# Mutating a nanobody against a plasmid stabilization protein

The target was a plasmid stabilization protein from the Microgenomates group, or possibly one domain of it.

Target sequence: MYSLTYSPRAQKALRKLPKEYQSLILKKLAALRDNPKPRGYDKIAARMPPLYRIRIGDYRVFYFIDEQLKEVIVVDVKRRTTQTYRH

Starting nanobody, numbered sequentially like the target: DVQLVESGGGLVQAGGSLRLSCAASGFTFSTAYLYWGRQAPGKGREWVSGISGSEGDTAYASSVKGRFTISRDNAKNTLYLQMNNLKPEDTALYYCVKPTRVRDSFNVGFSPNDYWGQGTQVTVSS

Backbone model:
Amino acid sequence: MYSLTYSPRAQKALRKLPKEYQSLILKKLAALRDNPKPRGYDKIAARMPPLYRIRIGDYRVFYFIDEQLKEVIVVDVKRRTTQTYRH
Amino acid sequence: DVQLVESGGGLVQAGGSLRLSCAASGFTFSTAYLYWGRQAPGKGREWVSGISGSEGDTAYASSVKGRFTISRDNAKNTLYLQMNNLKPEDTALYYCVKPTRVRDSFNVGFSPNDYWGQGTQVTVSS
Repeated sequence: MYSLTYSPRAQKALRKLPKEYQSLILKKLAALRDNPKPRGYDKIAARMPPLYRIRIGDYRVFYFIDEQLKEVIVVDVKRRTTQTYRH
Repeated sequence: DVQLVESGGGLVQAGGSLRLSCAASGFTFSTAYLYWGRQAPGKGREWVSGISGSEGDTAYASSVKGRFTISRDNAKNTLYLQMNNLKPEDTALYYCVKPTRVRDSFNVGFSPNDYWGQGTQVTVSS
């Protein structure tokens, strides 16, 4: 079973979500402890370490897998259609 | 104890090839992320290539992409770097590197707690 940790950026992103989505996303993310490569995962290759992502509703969650330490590190949560222009 | 022992360096003419090896022990090799780094005279340490654990994903610095190939043999606990079409600019001390934590090497960086071998010298003559 993998440990699951969240970067400060990922924690901040999760807190900004509507409460309904926070509970759902956290439940789905807990499943990464048992299987960090669930059906429908993507891998953004050609970088080291590889970045993994999964879709949960309108959101994409980005994470790393450390197989040796058995860690999943969630590094970001983004809305699929979020515009980049912000202050 | 983590041990990393590089070999296979030497003198080679430009355009030539070398294969570096890194014999590893003291950790579970098959799941470890492993890197090659190098240090040319008068320069800082440069990340060259990396390979992931069980899936065998690879990545390369732009200066070596298409010329160098990283690989591993989990049965022999050995990391390799096949270097083709060598250039004088590739002259450096080459190191095998094991990151302590994958998250610390994000964005192609080394961290102070990474394990390094003694290095093997590669010299490319014109």

Each effect below rests on an assessment of a modelled interface, so structures and outcomes alike were computed rather than measured.

## 1. Y35V+S54I

Y35V+S54I was predicted to be very harmful. In the starting design, Tyr35 in CDR1 had rested against target Met48, and Ser54 in CDR2 had hydrogen-bonded to target Glu67. Valine has less reach and isoleucine has no hydroxyl, so either mutation could explain why the variant could not be placed reliably.

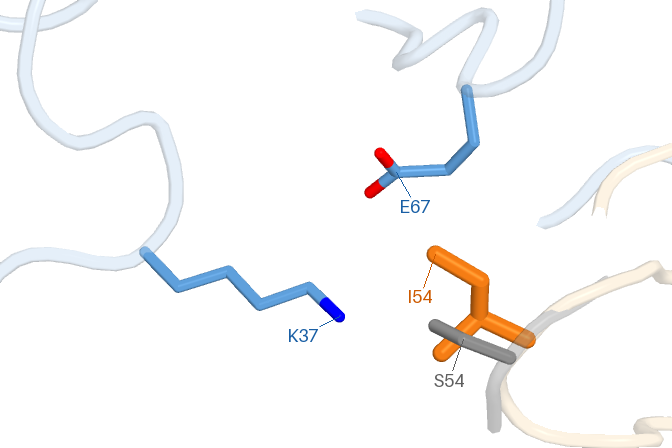
S54I near target Lys37 and Glu67, with the old side chain gray, the new one orange and target residues blue. Only one of the repeated predictions is pictured each time, with dashes for its possible hydrogen bonds; the text counts only contacts that most of the models share.

## 2. R101K+R103Y

This CDR3 pair was predicted to be harmful. Arg101 had lain against target Leu69, and Arg103 against target Ile73. Lysine keeps the charge on a shorter side chain, while tyrosine trades it for a rigid ring. The variant's position was uncertain, and neither mutation could be singled out.

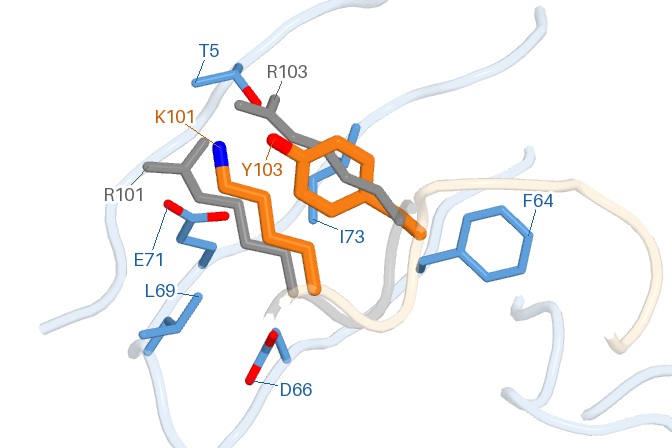
R101K and R103Y with target Asp66, Leu69, Glu71 and Ile73.

## 3. F27L+D57K

F27L+D57K came out as strongly harmful in the prediction, leaving no dependable complex. Phe27 in CDR1 had only grazed target Gln68, but Asp57 in CDR2 had formed a salt bridge with target Lys43. Setting one lysine opposite another was a plausible cause, though it was not tested alone.

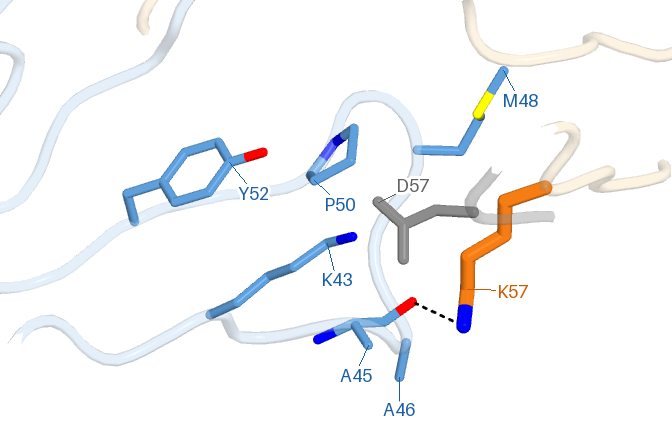
D57K with target Lys43, Pro50 and Tyr52.

## 4. S52H+T100Y

The predicted effect of S52H+T100Y was harmful. Ser52 in CDR2 had sat against target Met48, and Thr100 in CDR3 had brushed target Leu69. Either new ring may have fitted poorly, but the model was too uncertain to show this.

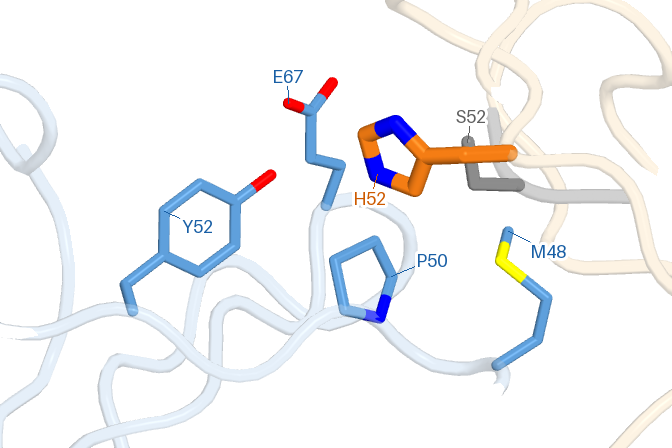
S52H with target Met48, Pro50 and Glu67.

## 5. T28Q+D57E

T28Q+D57E was predicted to do harm, and its placement was unresolved. Thr28 in CDR1 had bonded to target Gln68 through its backbone, which glutamine could also do. Glutamate preserves the charge that paired Asp57 with target Lys43, but adds a carbon. Geometry may therefore have mattered at either site.

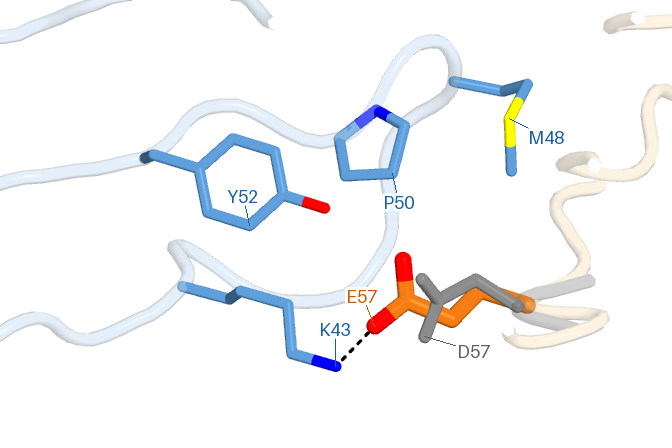
D57E with target Lys43, Met48 and Pro50.

## 6. R101A

Alone, R101A was predicted to be harmful. Alanine removed the long CDR3 side chain that had covered target Leu69, and no clear binding mode remained. Arginine's stem and flat tip can both lie on a nonpolar surface, which may have been its role here.

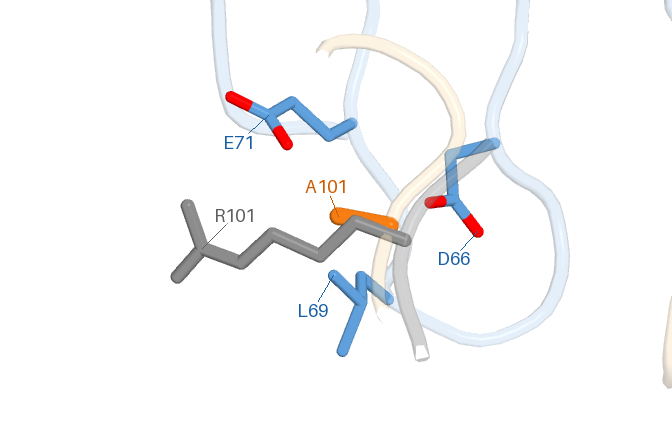
R101A with target Asp66, Leu69 and Glu71.

## 7. V102N+S105E

These two CDR3 mutations were predicted to be very harmful. Val102 had nestled against target Pro49 and Asp66, with a backbone hydrogen bond to the latter, and Ser105 had skimmed Pro49. More polar groups probably suited this proline surface poorly, although no trustworthy arrangement emerged.

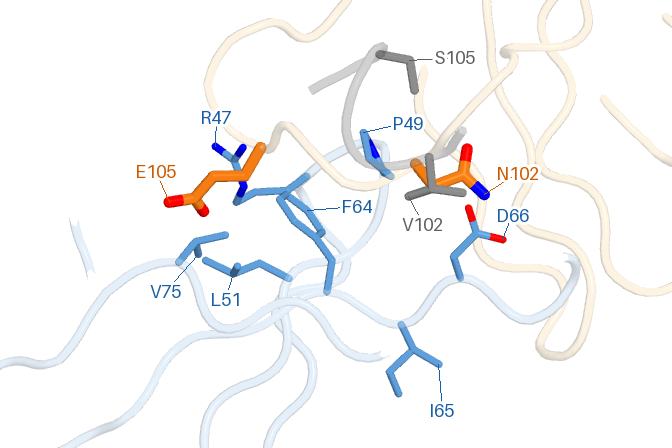
V102N and S105E with target Pro49, Phe64 and Asp66.

## 8. V102D

A large harmful effect was predicted for V102D, again without a settled complex. Aspartate replaced the binder's nonpolar contact with target Pro49 by a negative charge near target Asp66. Repulsion and the cost of shedding water were both reasonable explanations.

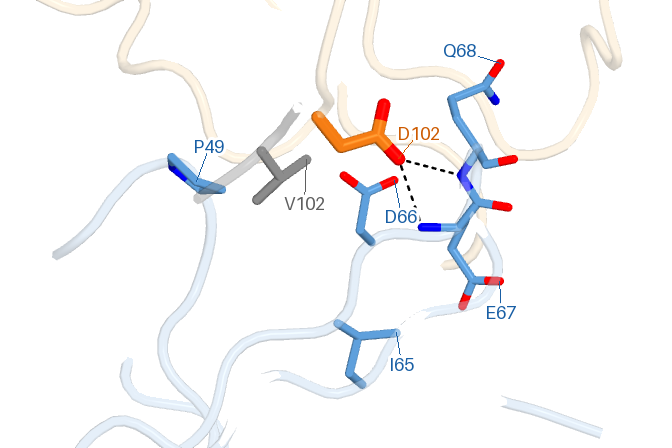
V102D with target Pro49, Asp66 and Glu67.

## 9. S52M

S52M was predicted to be harmful, and the starting sequence remained the working design. Methionine might seem a natural partner for target Met48, yet the variant could not be positioned with confidence. This CDR2 site apparently needed a particular shape more than extra nonpolar surface.

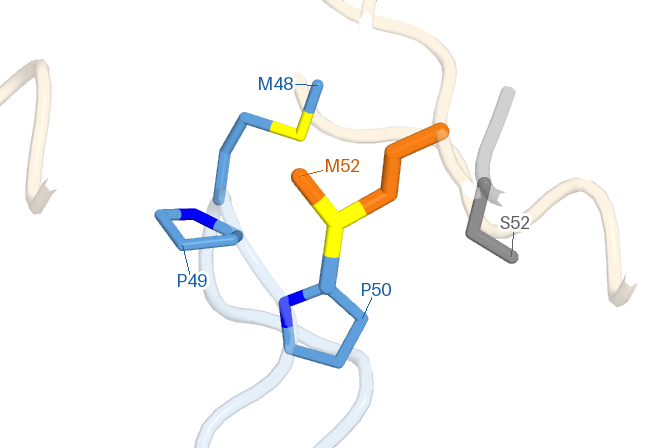
S52M with target Met48, Pro49 and Pro50.

## 10. V102I+F106L

V102I+F106L was predicted to be helpful and became the working design. Ile102 kept valine's contacts, including the backbone bond to target Asp66, and also reached target Ile73. Further along CDR3, Leu106 stayed on target Phe64 and exchanged phenylalanine's packing against target Arg47 for a backbone hydrogen bond to it. The pair seemed to fit this nonpolar patch better, though their contributions could not be separated.

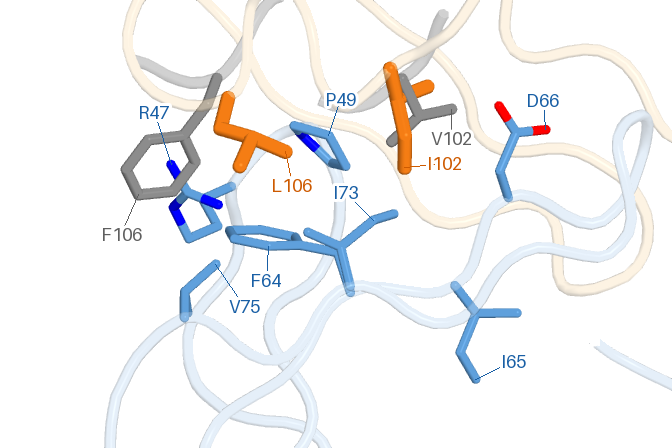
V102I and F106L with target Arg47, Pro49, Phe64, Asp66 and Ile73.

## 11. S52Y+R103Q

The prediction for S52Y+R103Q was harmful. The new CDR2 tyrosine left target Met48, lay on Pro49 and Pro50, and bonded to the backbone of Ile65 and Glu67. Meanwhile, binder Tyr33 lost its own bond to Ile65 and its Pro50 contact, and binder Thr28 lost its bond to Gln68.

In CDR3, Gln103 still touched target Ile73 but gave up the salt bridge that Arg103 made with target Glu71 in the working design. The new bonds apparently did not repay these losses.

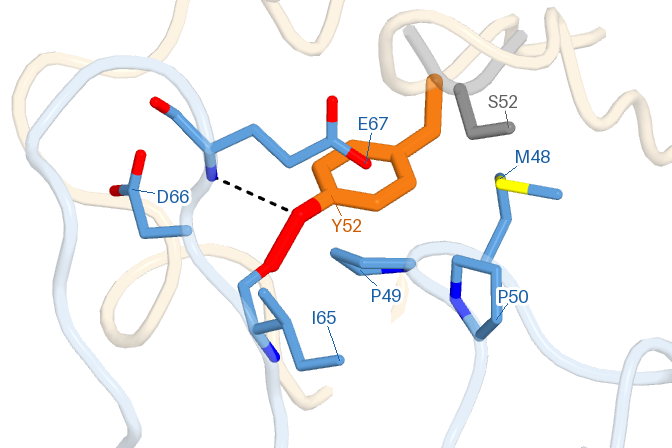
S52Y with target Pro49, Pro50, Ile65 and Glu67.

## 12. S52T

S52T was predicted to be severely harmful, with no credible placement. Threonine adds just one methyl group to the serine that had touched target Met48 and Pro50. Branching near the backbone may have disturbed CDR2, but the contacts did not explain why it fared worse than the larger methionine.

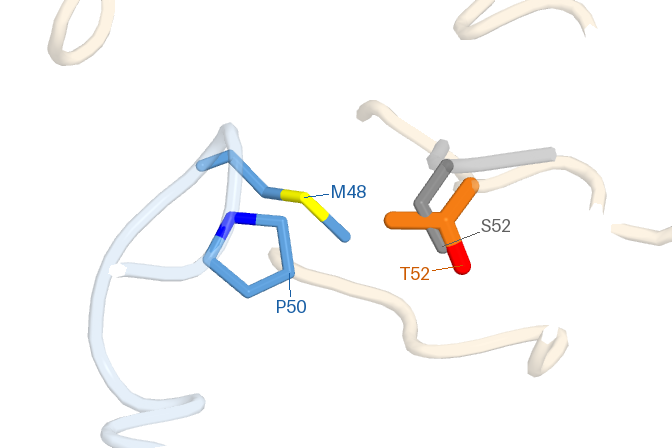
S52T with target Met48 and Pro50.

## 13. S105I

S105I was predicted to be helpful and was carried forward. Where serine had scarcely met target Pro49, isoleucine packed against it, probably giving CDR3 a better nonpolar match. Binder Ala32 and Glu55 gained contacts with target Gln68 and Lys43, respectively. The gain came even though binder Tyr35 left Met48 and Tyr33 lost both Pro50 and its bond to Ile65.

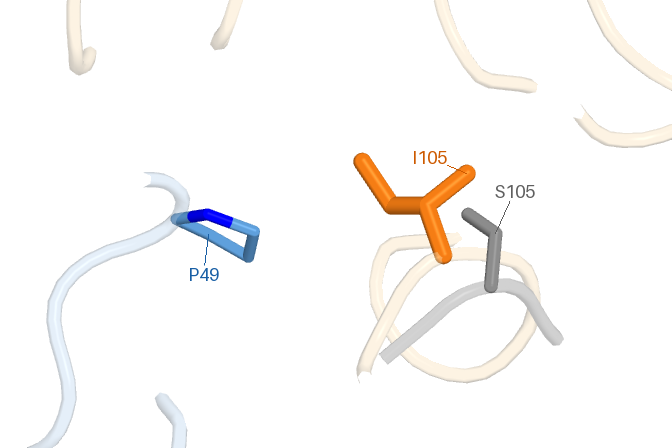
S105I with target Pro49.

## 14. T31I+L106F

T31I+L106F was predicted to be very harmful. Thr31 in CDR1 had touched target Glu67 and hydrogen-bonded to Gln68, which isoleucine's side chain cannot do. The nanobody adopted a different pose, with Ile31 on target Pro49, Phe64, Asp66 and Ile73, the patch CDR3 had occupied. The restored Phe106 made no lasting contact. Since earlier designs had accommodated it, T31I was the likelier cause, but was not isolated.

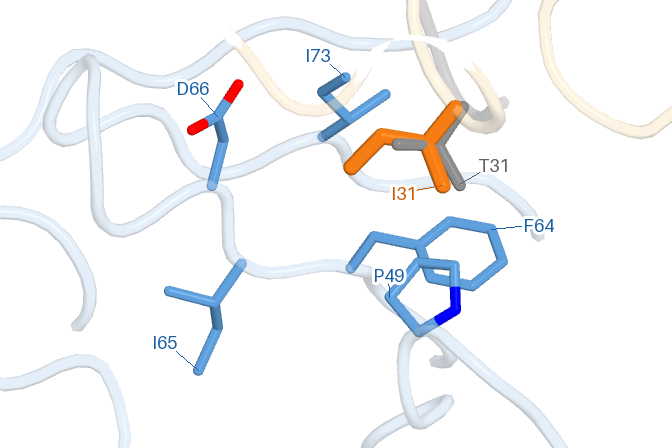
T31I with target Pro49, Phe64, Asp66 and Ile73, the old binder laid onto the new pose.

## 15. S54L+D57F

This CDR2 pair was predicted to be highly harmful, and the complex was poorly defined. Leucine removed the hydroxyl available to target Glu67, and phenylalanine removed the charge paired with target Lys43. Nonpolar side chains probably left these charged target residues without suitable partners.

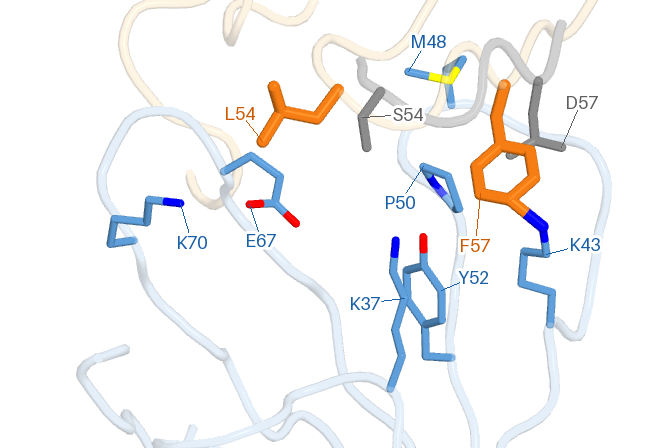
S54L and D57F with target Lys37, Lys43 and Glu67.

## 16. N107G+V108G

N107G+V108G was predicted to be helpful and joined the working design. Both CDR3 positions touched the target only lightly around Arg47, before and after. Elsewhere, binder Tyr33 and Asp57 gained contact with target Pro50 and Tyr35 regained Met48, while Thr31 lost its bond and Ala32 its packing with target Gln68. Glycine's small size and flexible backbone may have let the loops settle more favorably.

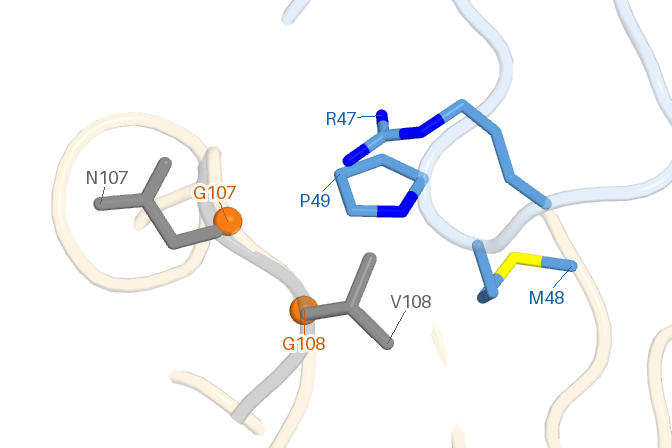
N107G and V108G with target Arg47, Met48 and Pro49.

## 17. Y33L

The predicted effect of Y33L was helpful, so it was kept. Leucine in CDR1 retained target Met48 and Pro49 but gave up Pro50, as did binder Asp57. Binder Ala59 gained contact with target Arg47, and Ile102 with Phe64. Tyrosine had already lost its hydrogen bond, so a compact nonpolar residue may have cost little and let its neighbors approach.

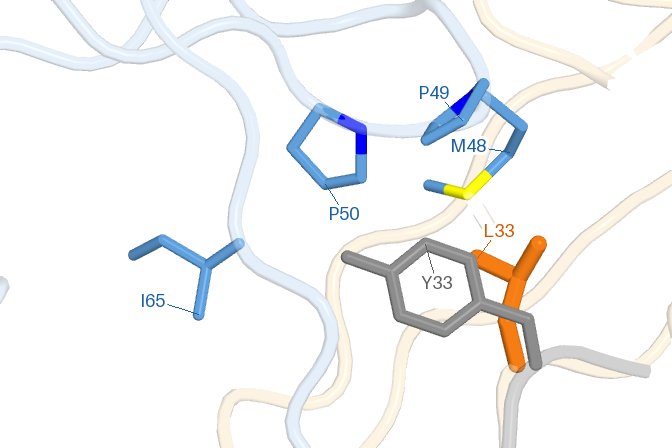
Y33L with target Met48, Pro49, Pro50 and Ile65.

## 18. A32R+I105S

A32R+I105S was predicted to be very harmful and was not kept. Arginine put a long, charged chain in CDR1 where alanine had just reached target Gln68, while serine undid the helpful packing on target Pro49. No reliable pose was found. Earlier designs had held their pose with Ser105, so Arg32 may also have contributed.

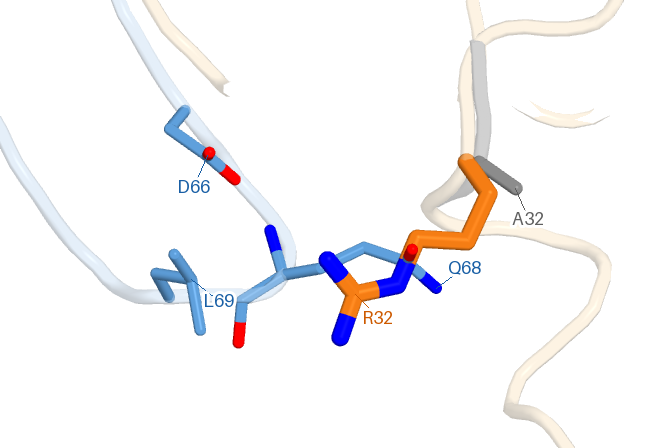
A32R with target Asp66, Gln68 and Leu69, the variant laid onto the earlier design's pose.

## The final design

The best design came from variant 17 and carried Y33L+V102I+S105I+F106L+N107G+V108G. Its interface was modelled with confidence, and it was predicted to be far better than the start.

Final sequence: DVQLVESGGGLVQAGGSLRLSCAASGFTFSTALLYWGRQAPGKGREWVSGISGSEGDTAYASSVKGRFTISRDNAKNTLYLQMNNLKPEDTALYYCVKPTRIRDILGGGFSPNDYWGQGTQVTVSS

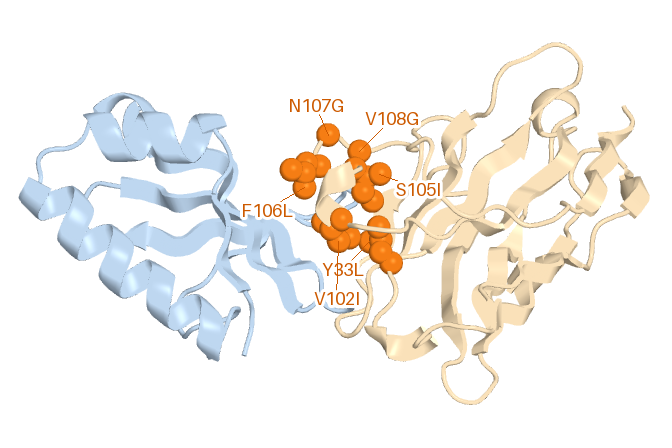
The final complex, with the target pale blue, the binder pale orange and side chains that differ from the start as orange spheres.

## What this target wants

The predictions favored aliphatic side chains against the nonpolar surface formed by target Met48, Pro49, Phe64 and Ile73. Binder Leu33, Ile102, Ile105 and Leu106 supplied them, supported by Tyr35, Trp47 and Ala59 on Met48, with glycines at 107 and 108 alongside.

Around that center, they favored keeping the polar partners. Binder Glu55 paired with target Lys37 and Lys43, Asp57 with Lys43, and Arg103 with Glu71. Binder Ser54 bonded to target Glu67, Thr28 and Lys98 bonded to Gln68, and Arg101 covered Leu69.

Single mutations argued against a negative charge at binder position 102, trimming Arg101, and replacing Ser52, even with threonine. Paired mutations argued, less directly, against nonpolar residues at 31, 54 and 57, a positive charge at 32 or 57, and losing the charge at 103.